# Nanobody recognition of a bS18 N-acetyltransferase

The target is [ribosomal protein bS18]-alanine N-acetyltransferase from Paracoccaceae.

Target sequence: MTPKQMAKIHALSFKEPRPWSVKEFADLLASPHTHIVTSDNGFAFVQIAGPEAELLTIAVHPCARRNGEGSNLLKNVLGTAEAAQCEEIFLEVVETNEPAIALYHAYGFENRATRKDYYNGPNGVKSHAVVMHKKL

Starting nanobody and first parent, numbered sequentially rather than by an antibody scheme: QVQLAETGGGLVQPGGARTLSCAASESVSSFVFMGWYRQAPGKPRELVAEIDDDGIINYGDSLKGRFTISRDNAANTVNLQMNNLAPEDTALYYCNAFLYVRDVLNAYWGQGTQVTVSS

Predicted starting complex, target first:
């Protein structure tokens, strides 16, 4: 999966927060601190910094979402963090993304904090981010 | 403002053929991806075919060989040739394109054109 293909999937999946650029995905692939997990129609990036991991993004092509691909990507993200001996993993998600939040809760993430007016939405409307956390 | 307009839909007999065209307000060579999706009643939208700015083509599952996508720079269209049509190909067919705005890909959609394969 190329940075151009990742940017396409991201652009179909996200409006708030904004989709990421081809350059941003190329930079993540080049970083020694980030790890990609892929599926047939999706990907995720996890950043590892000592005992802490962060799920940076997870996306599946919206016209190919089936058979629990998002769940499988998340399982592999958790496995990557565990293999790196991380003690915890974090993520940030816009509070209105109820399906993603429900998925994260199902895999043992808990709400840790709210970042007020963190994401810029359409017409200058800002949205809160939920910081979620899981002990590994 | 990017505008995409589909033409070529309509009623087709089983085993028949049809060409869909997507006209764009921008040069078709400027899009990073351009292609076709379809949505049958009660089903999710699915990829039919797409062509990228390097000429790489992707087809939806089991559609290669029956469906052919091509770019026509002279007509400024992206065309979908559909052969050996069957009732399961009945769907609303959407043109889709991606263009950079600054450094981020933006997705654009047409309104769709209906293809109905009679039984």
């Amino acid at each position: 999966m190329t940075p151009k293909q990742m940017a396409k999937i991201h652009a179909l999946s996200f409006k708030e927060p904004r989709p990421w650029s081809v350059k941003e995905f190329a930079d993540l692939l080049a970083s020694p601190h980030t790890h990609i997990v892929t599926s047939d129609n999706g990907f995720a990036f996890v950043q590892i910094a000592g005992p802490e991991a962060e799920l940076l993004t997870i996306a599946v092509h919206p016209c190919a979402r089936r058979n629990g691909e998002g769940s499988n990507l998340l399982k592999n993200v958790l496995g990557t963090a565990e293999a790196a001996q991380c003690e915890e993993i974090f993520l940030e998600v816009v509070e209105t993304n109820e399906p993603a939040i429900a998925l994260y809760h199902a895999y043992g993430f808990e709400n840790r904090a709210t970042r007020k007016d963190y994401y810029n939405g359409p017409n200058g409307v800002k949205s809160h981010a939920v910081v979620m956390h899981k002990k590994l | 403002q990017v505008q995409l307009a589909e033409t070529g839909g309509g009623l087709v007999q089983p085993g028949g053929a049809r060409t869909l065209s997507c006209a764009a307000s921008e040069s078709v060579s400027s899009f990073v991806f351009m292609g076709w999706y379809r949505q049958a009643p009660g089903k999710p939208r699915e990829l039919v075919a797409e062509i990228d700015d390097d000429g790489i083509i992707n087809y939806g599952d089991s559609l290669k060989g029956r469906f052919t996508i091509s770019r026509d720079n002279a007509a400024n269209t992206v065309n979908l040739q559909m052969n050996n049509l069957a009732p399961e190909d009945t769907a609303l067919y959407y043109c889709n394109a991606f263009l950079y705005v600054r450094d981020v890909l933006n997705a654009y959609w047409g309104q769709g054109t209906q293809v109905t394969v009679s039984s």

Every structure and binding outcome here comes from computation, not experiment.

## 1. A107E

If the binder undergoes A107E, its complex with the target is predicted to form less readily. In CDR3, alanine only grazes target L12, whereas glutamate rests against it. Binder F33 and L105 also gain contacts, but framework Y37 stops packing against target H61 and C63, and framework R45 leaves C63. These losses may outweigh the gains, and the parent stays.

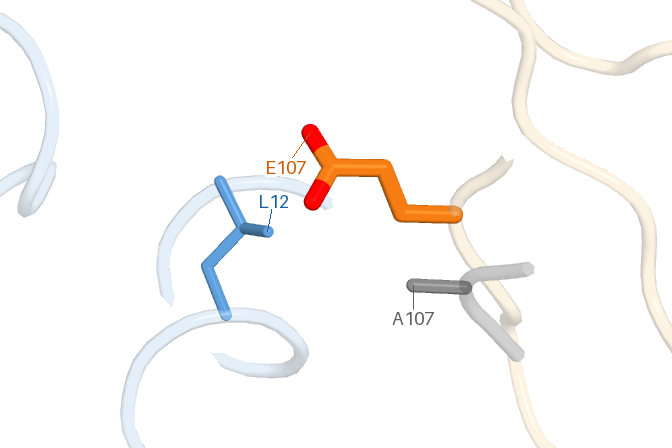
A107E beside target L12, with the old side chain gray, the new one orange and the target blue. Each close-up shows one of several predicted models, with close polar atoms joined by dashes; a bond that most other predictions lack is treated as absent in the text.

## 2. F33M/D53V/F98W

Note on F33M/D53V/F98W: predicted binding goes down sharply, and no reliable complex emerges. In the parent, F33 in CDR1 lies against target K4 and K8, D53 in CDR2 pairs with K4, and F98 in CDR3 covers target K8, A11 and L12. All these contacts with one helix are altered together, so no single mutation can be blamed.

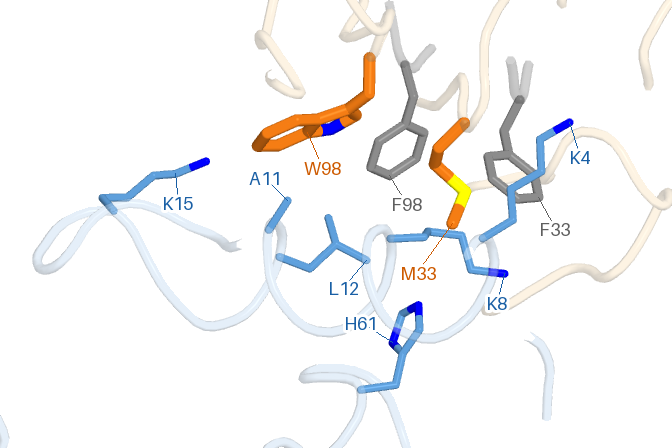
F98W and F33M with target K4, K8, A11 and L12.

## 3. F33M/Y100F/A107E

The modelled grip of F33M/Y100F/A107E loosens greatly. Besides replacing the ring beside target K4 and K8, the mutant removes a hydroxyl from the CDR3 tyrosine touching target V22 and adds a charge near target L12. Its placement is too uncertain to show which change matters.

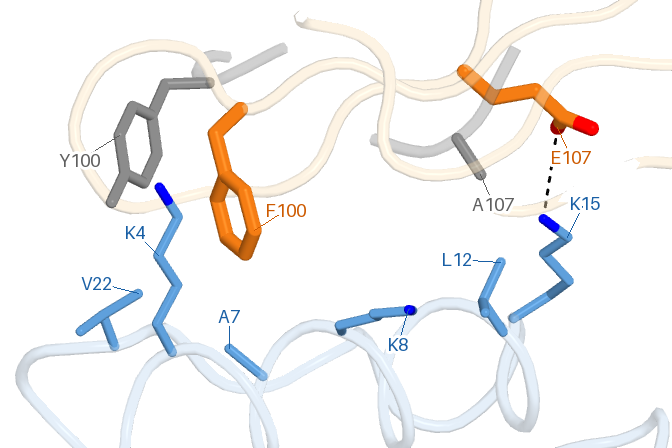
Y100F and A107E amid target residues including L12 and V22.

## 4. L105M

Predicted binding by L105M resembles that of the parent. The CDR3 leucine touches target A7, while the longer, more flexible methionine also reaches K8 and A11, and binder F33 picks up target Q5. The broader contact brings no evident advantage, so leucine is retained.

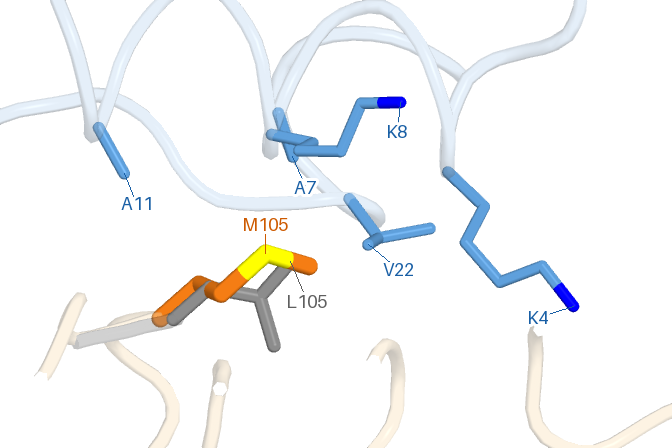
L105M near target A7, K8 and A11.

## 5. F33Q/D103T/L105Y

With F33Q/D103T/L105Y, the complex is expected to form far less readily, and it cannot be modelled with confidence. Binder D103 only brushes target S21, whereas F33 and L105 sit against the helix bearing target K4, A7 and K8. A polar amide at 33 or a bulky ring at 105 could disturb that fit, but their effects are not separated.

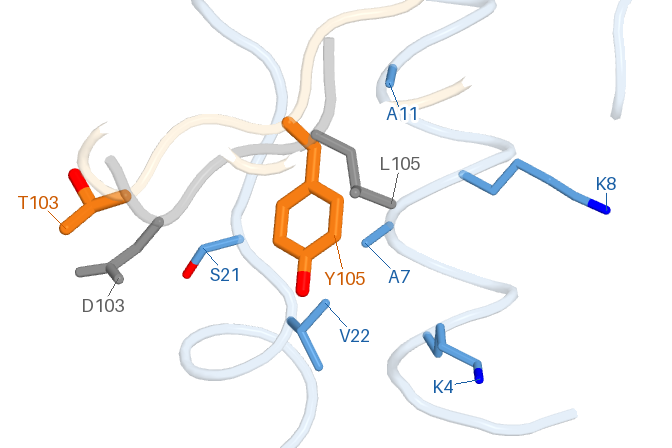
L105Y and D103T laid onto the parent's pose, near target A7 and S21.

## 6. E50S

Note on E50S: computed binding drops steeply, leaving no dependable docking arrangement. The parent's CDR2 glutamate lies against target K8 and forms a salt bridge with it. Serine is short and neutral, so the loss of both reach and charge is a likely cause.

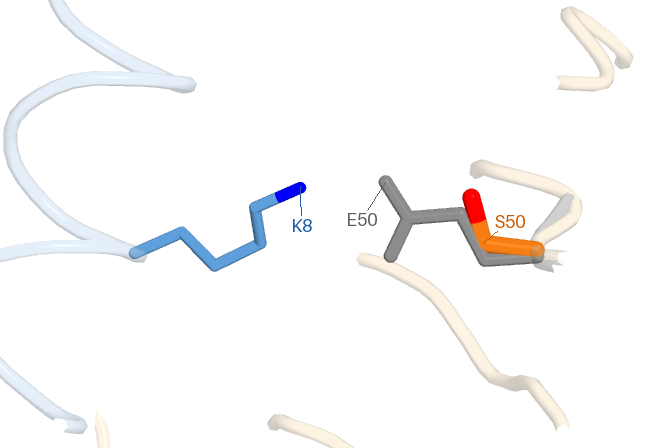
E50S superimposed on the parent's pose beside target K8.

## 7. F98R

The predicted grip of F98R loosens drastically, with no well-defined bound position. Phenylalanine offers a nonpolar face to target K8, A11 and L12. Arginine would bring positive charge to a lysine and its hydrophobic neighbours, probably a poor match for both.

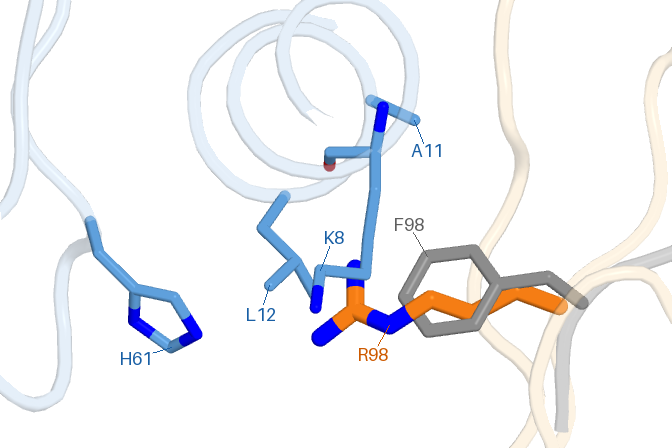
F98R laid onto the parent's pose, with target K8, A11, L12 and H61.

## 8. F33W

Modelled binding by F33W trails far behind that of the parent, and its docking is uncertain. Tryptophan preserves the aromatic character of the residue lying against target K4 and K8, so aromaticity alone appears insufficient. The larger double ring may not fit there.

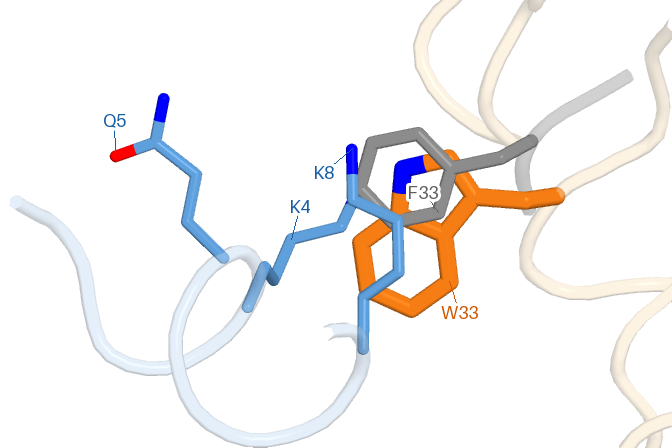
F33W beside target K4, Q5 and K8.

## 9. E50R

If the binder undergoes E50R, the complex is predicted to form far less readily, with no convincing bound structure. The acidic partner of target K8 becomes a like charge. Repulsion may contribute, but since neutral serine also fares badly, loss of the glutamate's salt bridge is the simpler inference.

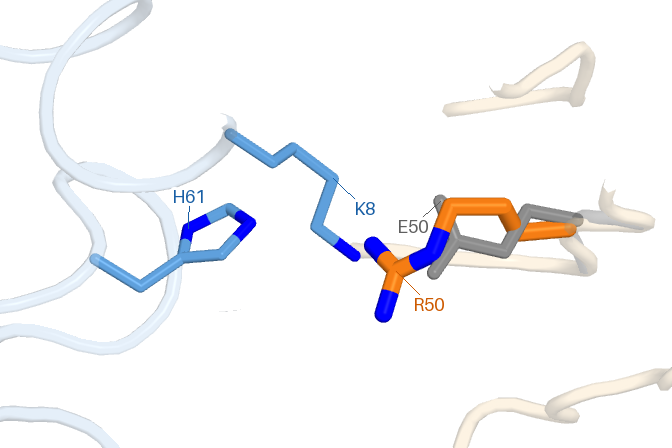
E50R superimposed on the parent's pose, with target K8 and H61.

## 10. D53N

Note on D53N: predicted binding goes up. A salt bridge to target K4 becomes a hydrogen bond, while binder F33 and E50 gain contacts with target Q5, and binder Y100 with target S21. With the acidic D52 and D54 flanking it in CDR2, a neutral amide may ease charge crowding while still engaging the lysine. This mutant becomes the parent.

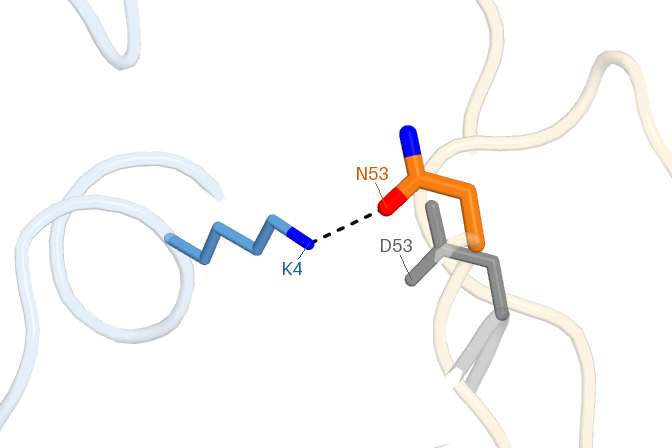
D53N beside target K4.

## 11. F33I/Y100E/A107E

The computed grip of F33I/Y100E/A107E tightens. Binder I33 keeps contact with target K4 and K8 but not Q5. Binder E100 gives up the tyrosine's packing against target S21 and its hydrogen bond to the V22 backbone, and binder E107 merely skims target L12.

Meanwhile, framework Y37 leaves target H61 and C63 to hydrogen-bond with K8, which binder L105 now touches too. Closer engagement of K8 may explain the gain, though no single mutation can take credit. All three join D53N in the new parent.

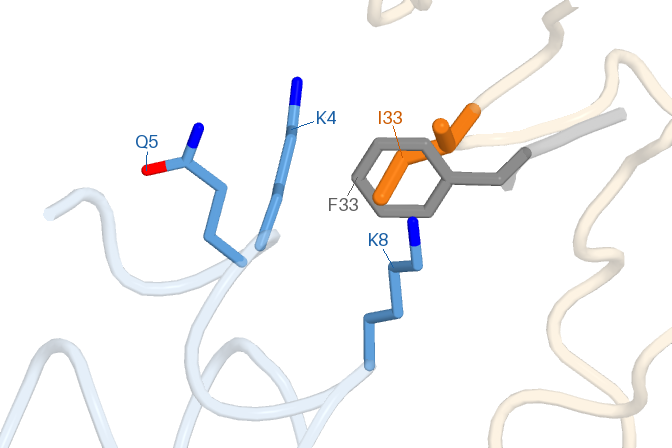
F33I with target K4, Q5 and K8.

## 12. V32I

Predicted binding by V32I trails that of the parent. Valine in CDR1 nestles against target K4, whereas the larger isoleucine makes only glancing contact with K4 and V22. Binder Y37 gains a hydrogen bond to target H61, and binder E100 one to the V22 backbone, but these apparently fail to offset the poorer fit at K4. Valine stays.

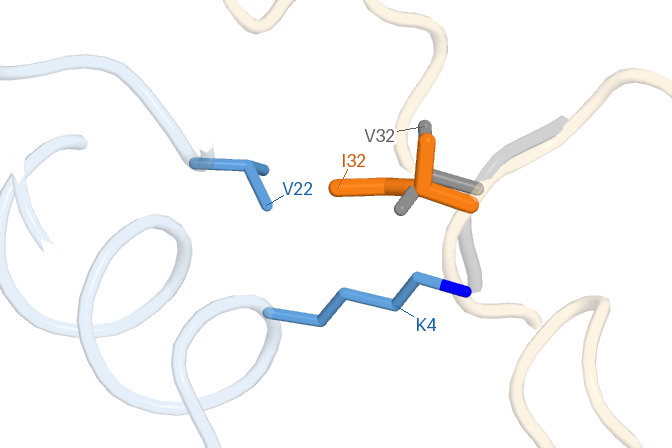
V32I with target K4 and V22.

## 13. N53D/E100Y/L105V

With N53D/E100Y/L105V, the complex is expected to form far less readily. The mutant restores the starting residues at 53 and 100 and shortens the side chain touching target A7 and K8. Undoing the favorable amide beside target K4 and losing reach at 105 could both contribute, but there is no trustworthy structure to decide.

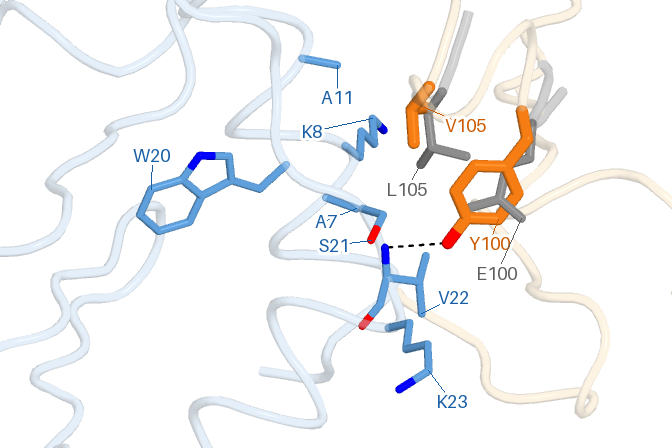
L105V and E100Y near target A7, K8, S21 and V22.

## 14. N53A/D54R/L105F

Note on N53A/D54R/L105F: modelled binding falls sharply, and the binder shifts on the target. Binder positions 52, 53 and 54 all lose their hold on target K4, with R54 instead pairing with target E24, close to the like charge of target R18. Binder F105 meets target A11 in place of A7 and K8, and binder Y37 loses its bond to K8. The new salt bridge seems a poor exchange for these lysine contacts.

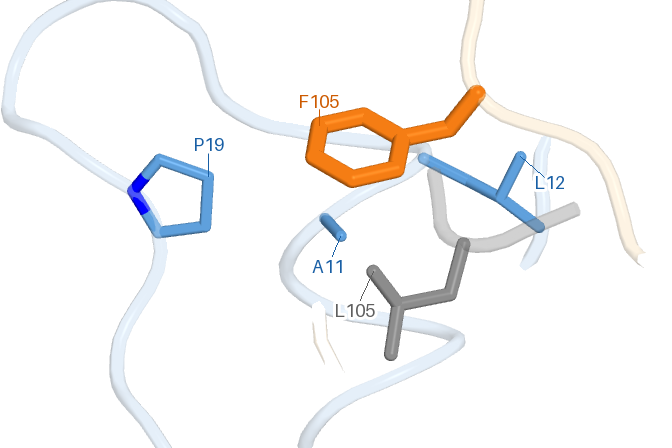
L105F with target A11, L12 and P19, the parent laid onto the new pose.

## 15. D52S/N53V/D54R

The predicted grip of D52S/N53V/D54R loosens greatly, and no credible pose is found. In the parent, these CDR2 residues meet target K4 through packing, a hydrogen bond and a salt bridge, respectively. Together the mutations turn an acidic stretch positive, which probably disfavors the lysine.

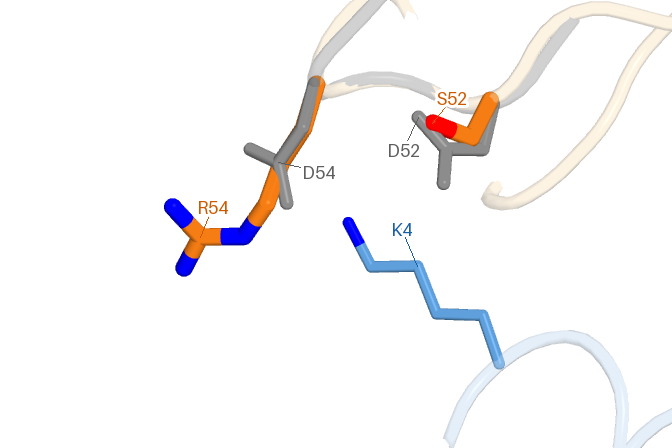
D52S and D54R laid onto the parent's pose beside target K4.

## 16. D52Q

Computed binding by D52Q falls far short of the parent's. Glutamine still lies against target K4 and adds a hydrogen bond to target T2, so the contacts do not explain the decline. Loss of negative charge near the lysine is one possibility. Aspartate is kept.

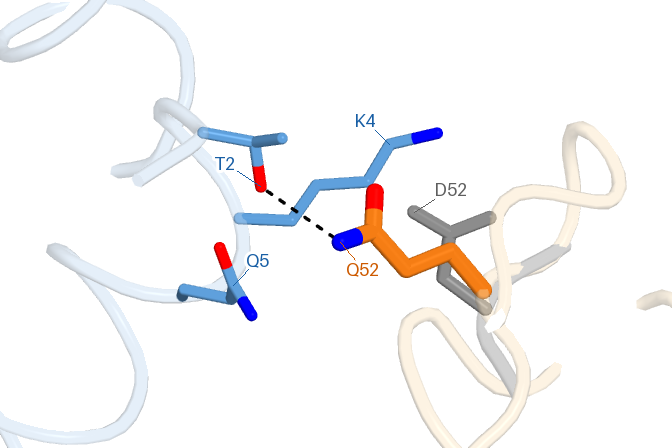
D52Q with target T2, K4 and Q5.

## What the target wants

The best design is F33I/D53N/Y100E/A107E. It is predicted to bind far better than the starting nanobody, with moderate confidence in its modelled interface.

Final sequence: QVQLAETGGGLVQPGGARTLSCAASESVSSFVIMGWYRQAPGKPRELVAEIDNDGIINYGDSLKGRFTISRDNAANTVNLQMNNLAPEDTALYYCNAFLEVRDVLNEYWGQGTQVTVSS

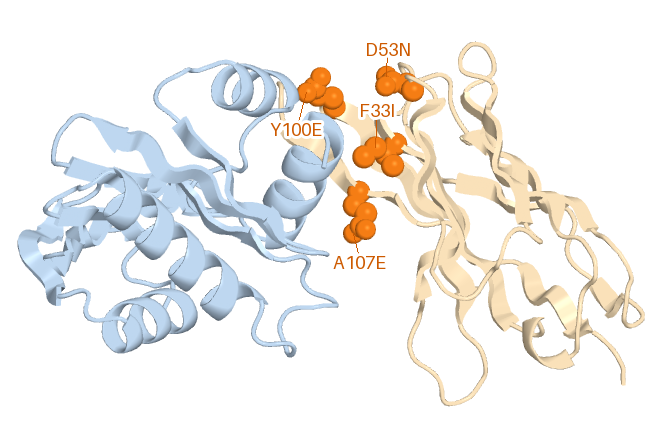
The final complex, with the target pale blue, the binder pale orange and the F33I/D53N/Y100E/A107E side chains as orange spheres.

The predictions favor a binder that surrounds target K4 and K8, matching each lysine's dual nature as a hydrocarbon chain with a charged tip. For K4, this means compact nonpolar side chains at binder V32 and I33, and the acids D52 and D54 flanking a neutral N53. For K8, it means an acid at binder E50, a hydrogen bond from Y37, and hydrophobic packing from I33, F98 and L105. Methionine also serves at 105 in the starting design. Binder I56 and V104 add contacts with target T2 and P19, while binder E100 and E107 touch only lightly and have no demonstrated benefit of their own.

The same predictions argue against removing the acids at binder 50 or 52, placing arginine at 50 or 98, enlarging 32 or 33, or stripping CDR2 of its partners for target K4. Extra contacts elsewhere do not appear to compensate for a poorer fit around these lysines.